Researcher: The target is a bacterial DUF1902 domain-containing protein: MEYIIKINWDNEAGVWIATSDDIRGLVLESGSIDALMERVRYAVPDLLQENNQIPHNQTTLHFCAEKSERMYA

The starting nanobody, numbered sequentially along its chain, is: QVQLQESGGGLVQAGGSLRLSCAASGSISRFDNMGWYRQAPGKQRELVAVIGRDITKYADSVKGRFTISRDNAKNTVYLQMDSLRPEDTAVYYCNARSYGPDPEKYWGQGTQVTVSS

Co-folded model of the target and the binder:
């Protein structure tokens, strides 16, 4: 089973934000994308259990990260 | 240990409003998420709303009617419930979570919300 984790940079807050349409209640933030991904790995089993979502024998987290930056000349 | 205490529940007519509060016995700034769940008789507990530092998410059934907010200085999370419907009748539970190698999860005792038609 594959769960999609969207990671977006919030320019105003200066943090990465992780959410998922597949996992209800997943909202995490961090200034470090590596730290964020680690906390997501801890959060997923807890949220899936809380949501009564049946985990499969093989679960894959698919992280999709985006950041836009404006460059000055 | 943090204790969570809900308040603000009660009986209200359909179309009315209630504001729930969740007061924590300690600092809430360390939690990754705080949120509200509800459980109606004969149903599984379901997520209503969750708030991180600033980002909020809602169950589809309450979008546009409920608003979650937090006040770190008062160690309190709120759920403003507007345009209440009889199907919103449930026990509402406050929840706080932190994730990592030493995870924390706390639940309140719940507060009853009853919406009469």
């Amino acid at each position: 089973m594959e769960y999609i984790i969207k990671i977006n940079w919030d320019n105003e807050a200066g943090v990465w934000i992780a959410t998922s349409d597949d996992i209800r209640g997943l909202v995490l933030e961090s200034g470090s994308i590596d730290a964020l991904m680690e906390r997501v790995r801890y959060a997923v089993p807890d949220l899936l259990q809380e949501n009564n979502q049946i985990p499969h024998n093989q679960t894959t987290l698919h992280f999709c990260a985006e950041k836009s930056e404006r460059m000055y000349a | 240990q943090v204790q969570l205490q809900e308040s603000g529940g009660g009986l209200v007519q359909a179309g009315g409003s209630l504001r729930l509060s969740c007061a924590a016995s300690g600092s809430i700034s360390r939690f990754d998420n705080m949120g509200w769940y509800r459980q109606a008789p004969g149903k599984q507990r379901e997520l209503v709303a969750v708030i991180g530092r600033d980002i909020t998410k809602y169950a589809d059934s309450v979008k546009g009617r409920f608003t979650i907010s937090r006040d770190n200085a008062k160690n309190t999370v709120y759920l403003q419930m507007d345009s209440l419907r009889p199907e919103d009748t449930a026990v509402y539970y406050c929840n706080a979570r932190s994730y990592g190698p030493d995870p924390e999860k706390y639940w309140g005792q719940g507060t009853q919300v009853t919406v009469s038609s």

Modeller: All structures and outcomes here come from comparing computed predictions, not from measurements.

Researcher: Would glutamate in place of the binder's Asp32, with proline in place of Arg53, hurt its predicted grip?

Modeller: Yes, binding is expected to weaken. Glu32 keeps the salt bridge to target Arg39 but loses contact with Leu28. Pro53 still touches target Glu29, but the backbone hydrogen bond disappears, perhaps because proline restricts the loop and has no amide hydrogen. The starting design remains the parent sequence.

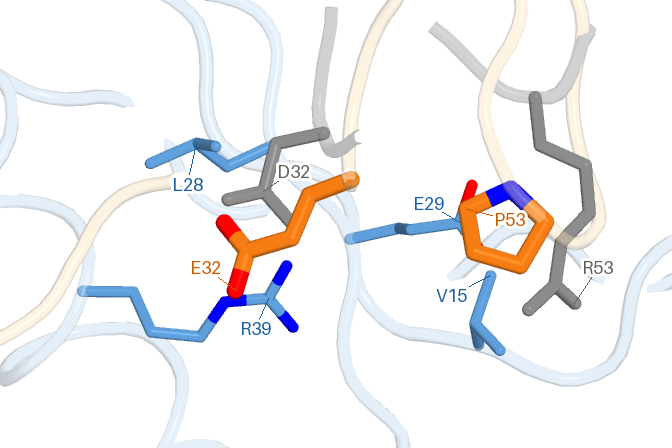
Glutamate in place of Asp32 and proline in place of Arg53 near target Leu28, Glu29 and Arg39, with old side chains gray, new ones orange and target residues blue. In every panel, a dashed line is a polar contact in that particular model; the discussion ignores those that don't recur across predictions.

Researcher: Does modelled binding survive alanine in place of Gly52 and threonine in place of Lys57 intact?

Modeller: Yes, and it is predicted to improve. Ala52, like the glycine, only grazes target Val27 and Glu29. Thr57 keeps lysine's contact with target Val27 and adds Gly25, while binder Val50 shifts from Gly25 to Val27. Threonine may fit more snugly, or alanine may steady the loop. Both changes enter the parent sequence.

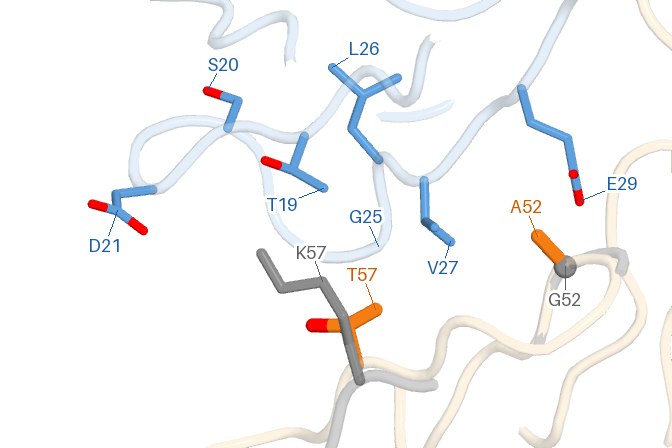
Threonine in place of Lys57 and alanine in place of Gly52, near target Gly25, Val27 and Glu29.

Researcher: Any predicted penalty from valine in place of Thr57 and aspartate in place of Tyr99?

Modeller: Yes, a large one. No reliable bound arrangement emerges, so the new contacts are unknown. Tyr99 lies against target Leu28, Tyr42, Ala43 and Asp46, and aspartate would plausibly sacrifice that packing while bringing negative charge near Asp46. Valine's share cannot be separated.

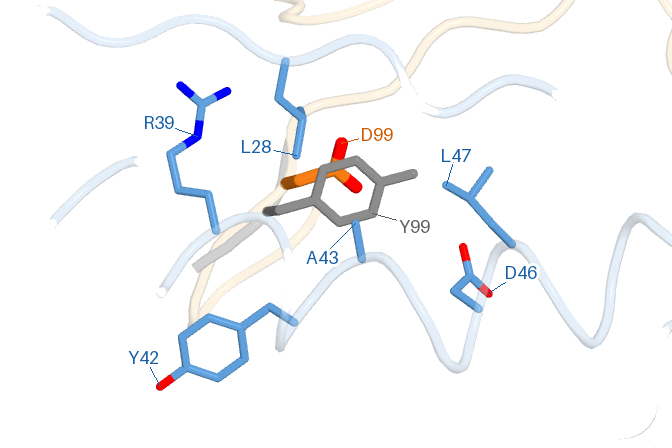
Aspartate in place of Tyr99, with target Leu28, Tyr42, Ala43 and Asp46.

Researcher: Is the design with glycine in place of Arg53 and tyrosine in place of Gly100 predicted to bind more strongly?

Modeller: No, it is predicted to bind far more weakly. Tyr100 reaches target Glu38 and Arg39, but binder Pro101 gives way to Pro103 against target Tyr42. Gly53 loses the backbone hydrogen bond and most contact with target Glu29, possibly because the loop becomes too flexible.

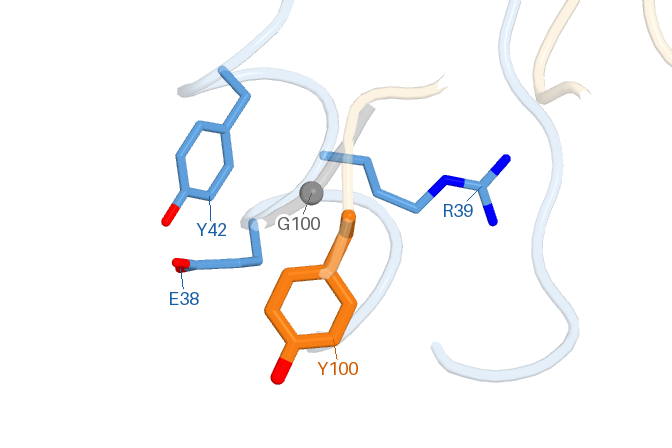
Tyrosine in place of Gly100, near target Glu38, Arg39 and Tyr42.

Researcher: Does tryptophan in place of both Asp32 and Tyr99 compromise predicted binding relative to the parent sequence?

Modeller: Yes, severely. Trp32 makes no lasting contact, giving up the salt bridge to target Arg39. Trp99 still sits against target Leu28, Tyr42 and Ala43 and reaches Leu47, but loses the hydrogen bond to Asp46. Extra bulk seems a poor substitute for those polar interactions.

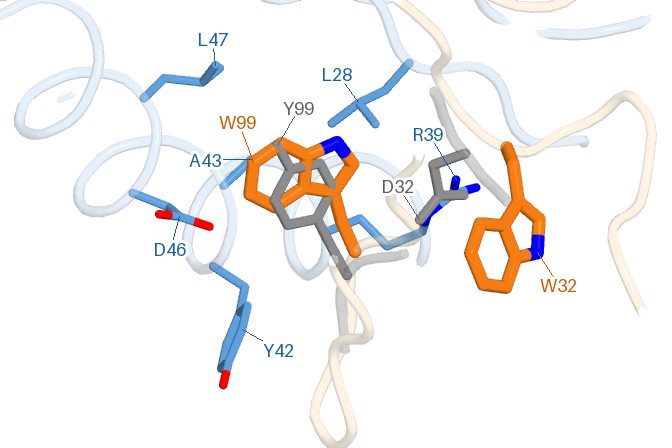
Tryptophan in place of both Tyr99 and Asp32, near target Leu28, Arg39, Tyr42 and Asp46.

Researcher: Evaluate phenylalanine in place of Tyr99 with leucine in place of Pro101: better, worse or equivalent?

Modeller: A worse binder, by prediction. Phe99 keeps a ring against the target's helix but lacks the hydroxyl to bond with Asp46, and trades Tyr42 for Leu47. Leu101 touches target Tyr42 as proline does. The missing hydroxyl or a looser loop could be responsible.

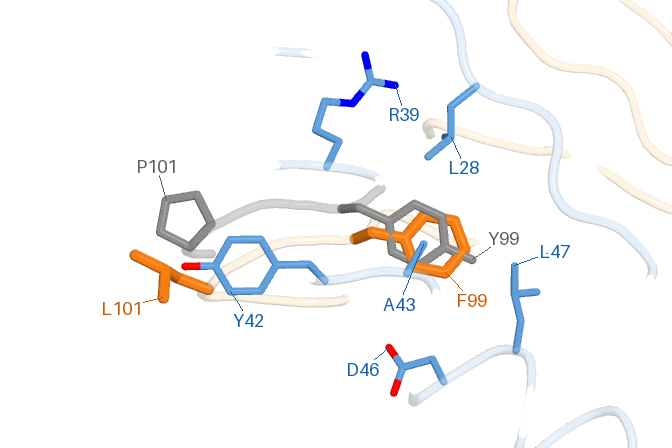
Phenylalanine in place of Tyr99 and leucine in place of Pro101, near target Tyr42, Asp46 and Leu47.

Researcher: Would phenylalanine in place of Thr57 and asparagine in place of Gly100 hurt the modelled grip?

Modeller: Yes, predicted binding weakens. Phe57 trades target Val27 for Arg24, and Asn100 finds no stable partner. Binder Asn33 and Arg53 lose their backbone-mediated hydrogen bonds with target Val27 and Glu29, suggesting a poorer fit along that stretch despite a new salt bridge from Arg53 to Glu29.

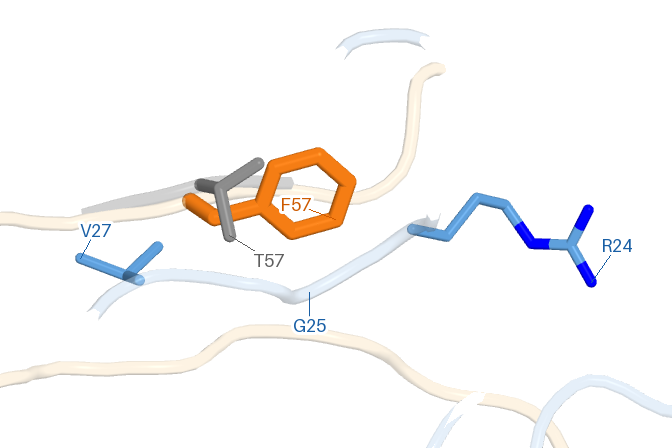
Phenylalanine in place of Thr57, near target Arg24, Gly25 and Val27.

Researcher: Does predicted binding survive asparagine in place of Arg53 and phenylalanine in place of Asp54?

Modeller: Yes, and the prediction improves. Asn53 keeps the backbone hydrogen bond to target Glu29 and adds side-chain bonding. Whereas Asp54 hardly reaches the target, Phe54 covers its Asp10, Ala13, Val15, Ile17 and Glu29, with a backbone bond to Glu29. Burying this partly hydrophobic surface probably helps, as may removing an acid near Glu29. Both changes join the parent sequence.

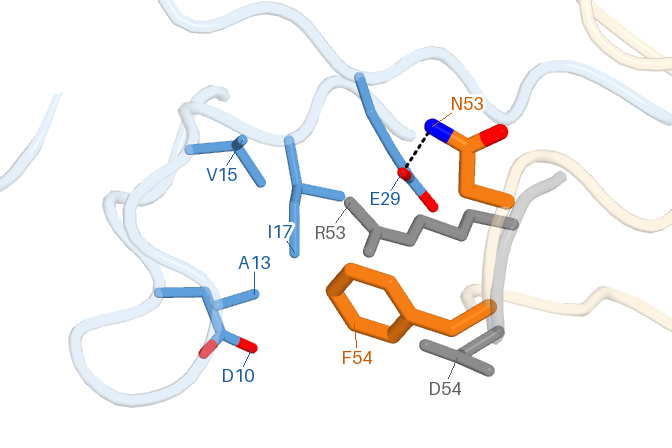
Phenylalanine in place of Asp54 and asparagine in place of Arg53, near target Ala13, Val15, Ile17 and Glu29.

Researcher: Any computed penalty from arginine in place of Ala52 and valine in place of Ile55?

Modeller: Yes, a heavy one. Arg52 forms a salt bridge with target Glu29 but approaches the positively charged Arg39. Binder positions 53, 54 and 55 all lose their backbone bonds to Glu29, so the new charge pair apparently comes at the expense of the loop's fit.

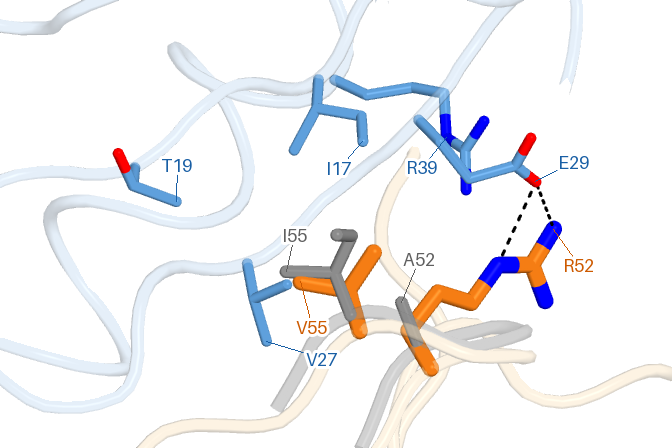
Arginine in place of Ala52 and valine in place of Ile55, near target Ile17, Val27, Glu29 and Arg39.

Researcher: Is stronger binding predicted with valine in place of Ile51 and leucine in place of Pro101?

Modeller: No, weaker binding is predicted. Position 51 has little contact either way, and Leu101 still meets target Tyr42. Some packing disappears elsewhere, including binder Phe54 against target Val15 and binder Tyr37 against target Glu50, but the changed residues' own contacts do not explain the result.

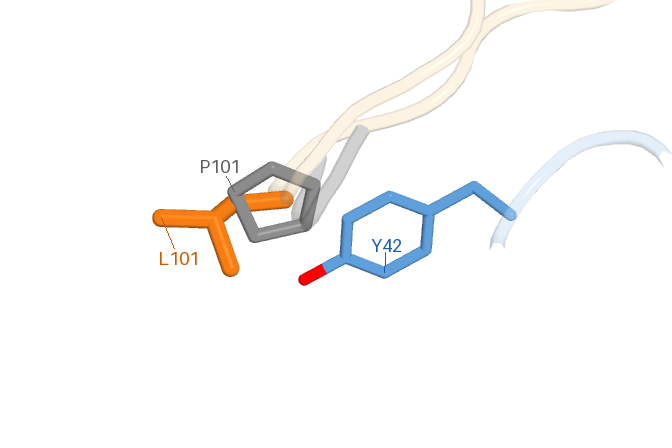
Leucine in place of Pro101, beside target Tyr42.

Researcher: Do threonine in place of Arg97 and arginine in place of Tyr99 compromise modelled binding?

Modeller: Yes, greatly. The binder cannot be placed on the target with confidence. In the parent sequence, Arg97 pairs with target Asp46 and Glu50, while Tyr99 rests on the same helix. Removing both probably undermines the hold there, even with a positive charge now at 99.

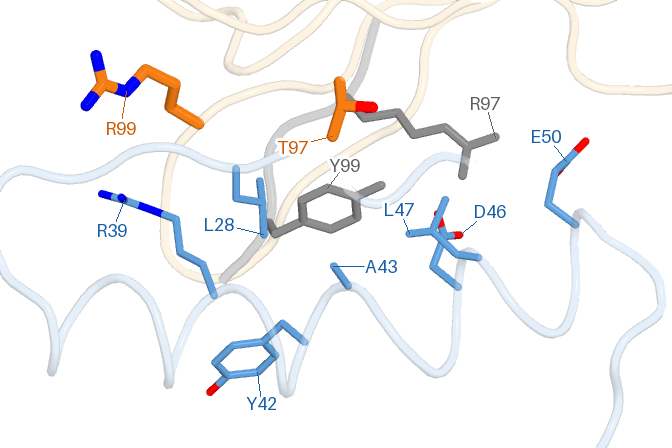
Arginine in place of Tyr99 and threonine in place of Arg97, overlaid on the parent sequence's pose near target Tyr42, Asp46 and Glu50.

Researcher: How does proline in place of Ala52 with asparagine in place of Arg97 rate: better, worse or equivalent?

Modeller: Far worse in predicted binding. Pro52 keeps alanine's contacts and adds target Leu28. The short, neutral Asn97 only brushes target Asp46 and loses the salt bridges to Asp46 and Glu50. That is a likely cost, though proline could also strain its loop.

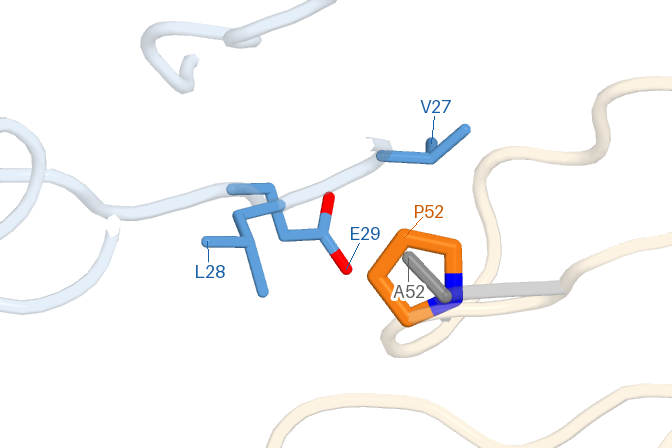
Proline in place of Ala52, near target Val27, Leu28 and Glu29.

Researcher: Would glycine in place of Asn53 and leucine in place of Ile55 hurt the predicted grip?

Modeller: Yes, binding is expected to weaken sharply. Leu55 touches the same target residues as isoleucine, but Gly53 nearly lets go of target Glu29, and the backbone bonds from binder positions 53 to 55 vanish. Hydrophobic contact seems insufficient without the loop shape that supports those bonds.

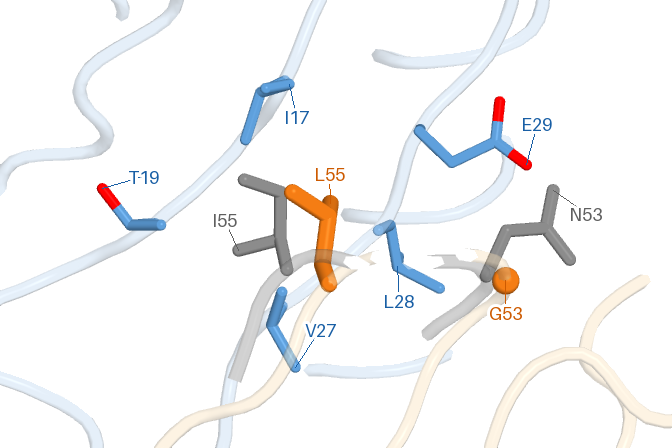
Leucine in place of Ile55 and glycine in place of Asn53, near target Ile17, Val27 and Glu29.

Researcher: Does modelled binding stay intact with serine in place of Phe54 and glycine in place of Pro101?

Modeller: No, it is predicted to weaken. Ser54 gives up the ring's packing around target Ala13, Val15 and Ile17, along with the backbone bond to Glu29. Gly101 scarcely reaches target Tyr42, although binder Pro103 moves in. Both smaller residues probably bury less surface.

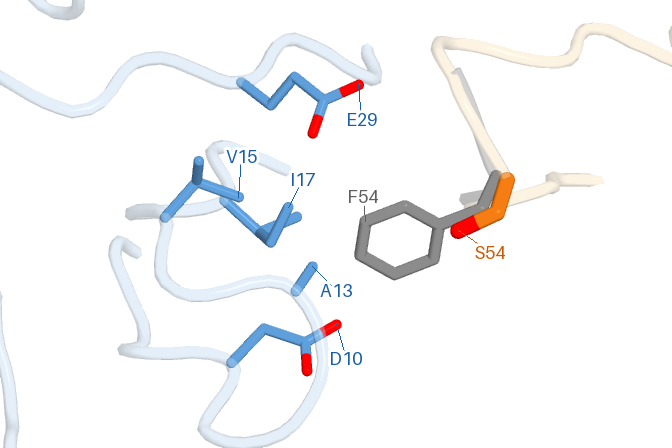
Serine in place of Phe54, near target Ala13, Val15, Ile17 and Glu29.

Researcher: Any predicted penalty from arginine in place of Asn53 and glycine in place of Pro101?

Modeller: Yes, there is a penalty. Arg53 keeps the backbone bond to target Glu29 but not asparagine's other contacts with it, and binder Phe54 slips off target Val15 and Ile17. Gly101 leaves target Tyr42, so either change could contribute.

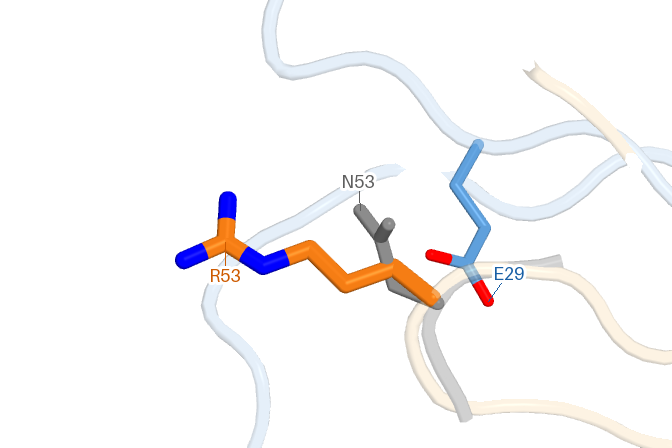
Arginine in place of Asn53, beside target Glu29.

Researcher: Is the design with arginine in place of Phe54 and phenylalanine in place of Ile55 predicted to bind more strongly?

Modeller: Yes, stronger binding is predicted. Phe55 takes over target Asp10 and Ala13, keeping Ile17 and Glu29 but releasing Val27. Arg54 touches target Ala13, and both positions retain their backbone bonds to Glu29. Binder Tyr99 also regains its hydrogen bond to target Asp46. The ring may sit better at 55, and arginine may suit the acidic surroundings, though it forms no salt bridge. The parent sequence takes both changes.

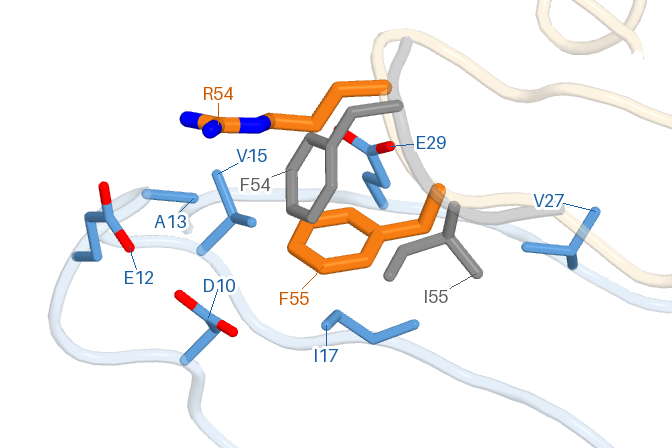
Phenylalanine in place of Ile55 and arginine in place of Phe54, near target Asp10, Ala13, Ile17 and Glu29.

Researcher: Do aspartate in place of Thr57 and serine in place of Pro101 compromise predicted binding relative to that parent sequence?

Modeller: Yes, they do. Asp57 gains a salt bridge to target Arg24 and a hydrogen bond to the Gly25 backbone, but leaves Val27. Ser101 only skims target Tyr42, and binder Tyr99 loses its bond to target Asp46. The new polar contacts apparently fail to repay the losses.

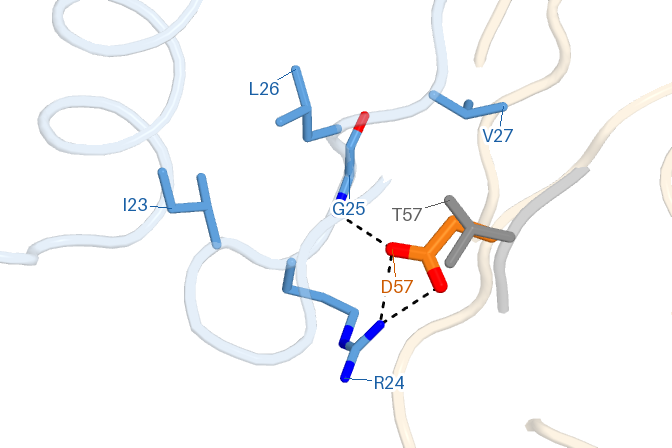
Aspartate in place of Thr57, near target Arg24, Gly25 and Val27.

Researcher: Evaluate phenylalanine in place of both Val50 and Asn53: better, worse or equivalent?

Modeller: A much worse binder, as modelled. Phe50 touches target Gly25 and Val27, as valine does. Phe53 gains target Ala13, Val15 and Ile17 but loses the backbone bond to Glu29, and binder Asn33 switches its hydrogen bond from target Val27 to Gly25. The added rings may push the binder out of alignment.

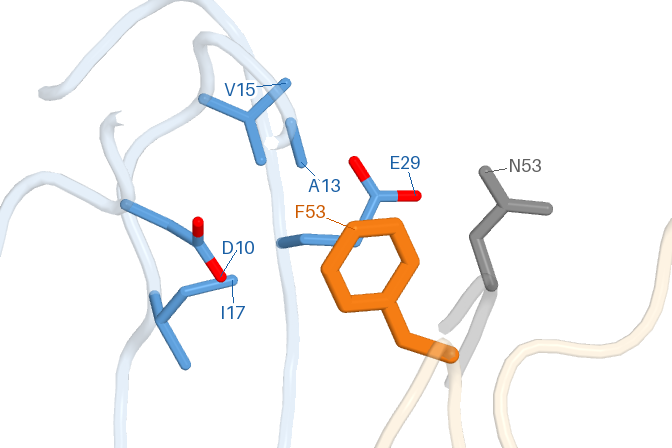
Phenylalanine in place of Asn53, near target Ala13, Val15, Ile17 and Glu29.

Researcher: Would arginine in place of Asn53 and valine in place of Phe55 hurt the modelled grip?

Modeller: Yes, binding is expected to weaken. Arg53 loses the backbone bond to target Glu29. Val55 keeps its own and picks up target Val27, but no longer covers Asp10 and Ala13. A new salt bridge from binder Arg54 to target Asp10 seems not to compensate.

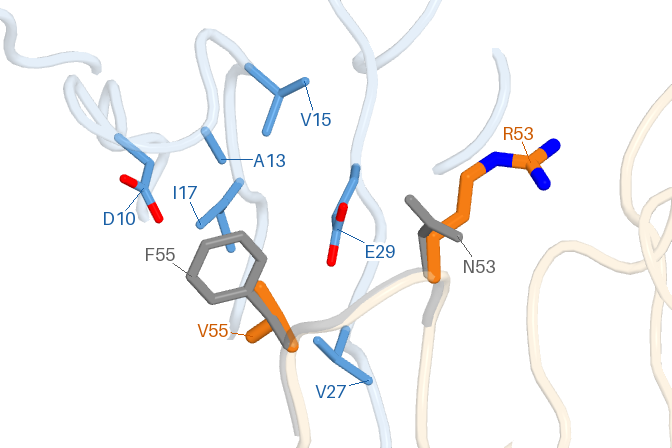
Valine in place of Phe55 and arginine in place of Asn53, near target Asp10, Ala13, Val27 and Glu29.

Researcher: Which design is best overall?

Modeller: The one carrying Ala52, Asn53, Arg54, Phe55 and Thr57, all in the CDR2 loop. It has a confidently modelled interface and is predicted to bind far better than the starting design: QVQLQESGGGLVQAGGSLRLSCAASGSISRFDNMGWYRQAPGKQRELVAVIANRFTTYADSVKGRFTISRDNAKNTVYLQMDSLRPEDTAVYYCNARSYGPDPEKYWGQGTQVTVSS

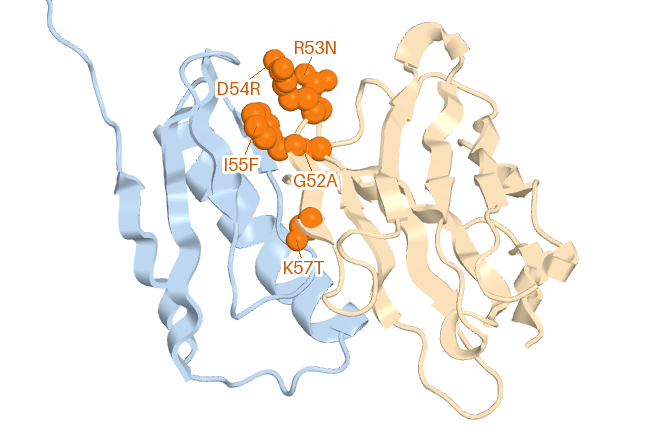
The final complex, with the target pale blue, the binder pale orange and side chains that differ from the start as orange spheres.

Researcher: What does this target want from a binder?

Modeller: The predictions favor a CDR2 whose backbone at 53 to 55 hydrogen-bonds to target Glu29, with asparagine at 53 and an aromatic ring at 54 or 55 covering target Ala13 and Ile17. Arg54 with Phe55 fares best, flanked by compact residues at 50, 52 and 57 against target Val27.

Along the target's helix, they favor complementary charges: binder Asp32 facing Arg39, and binder Arg97, supported by Arg45 and Lys105, facing the acidic Asp46 and Glu50 patch. Binder Tyr99 supplies a ring and a hydroxyl, while Pro101 rests on target Tyr42.

They disfavor glycine or proline at 53, added bulk at 50 or 52, and replacing Arg97, Tyr99 or Pro101. Because the changes come in pairs, these individual preferences remain inferences. The recurring pattern is that a new salt bridge or extra packing does not rescue a design that loses backbone bonds to target Glu29.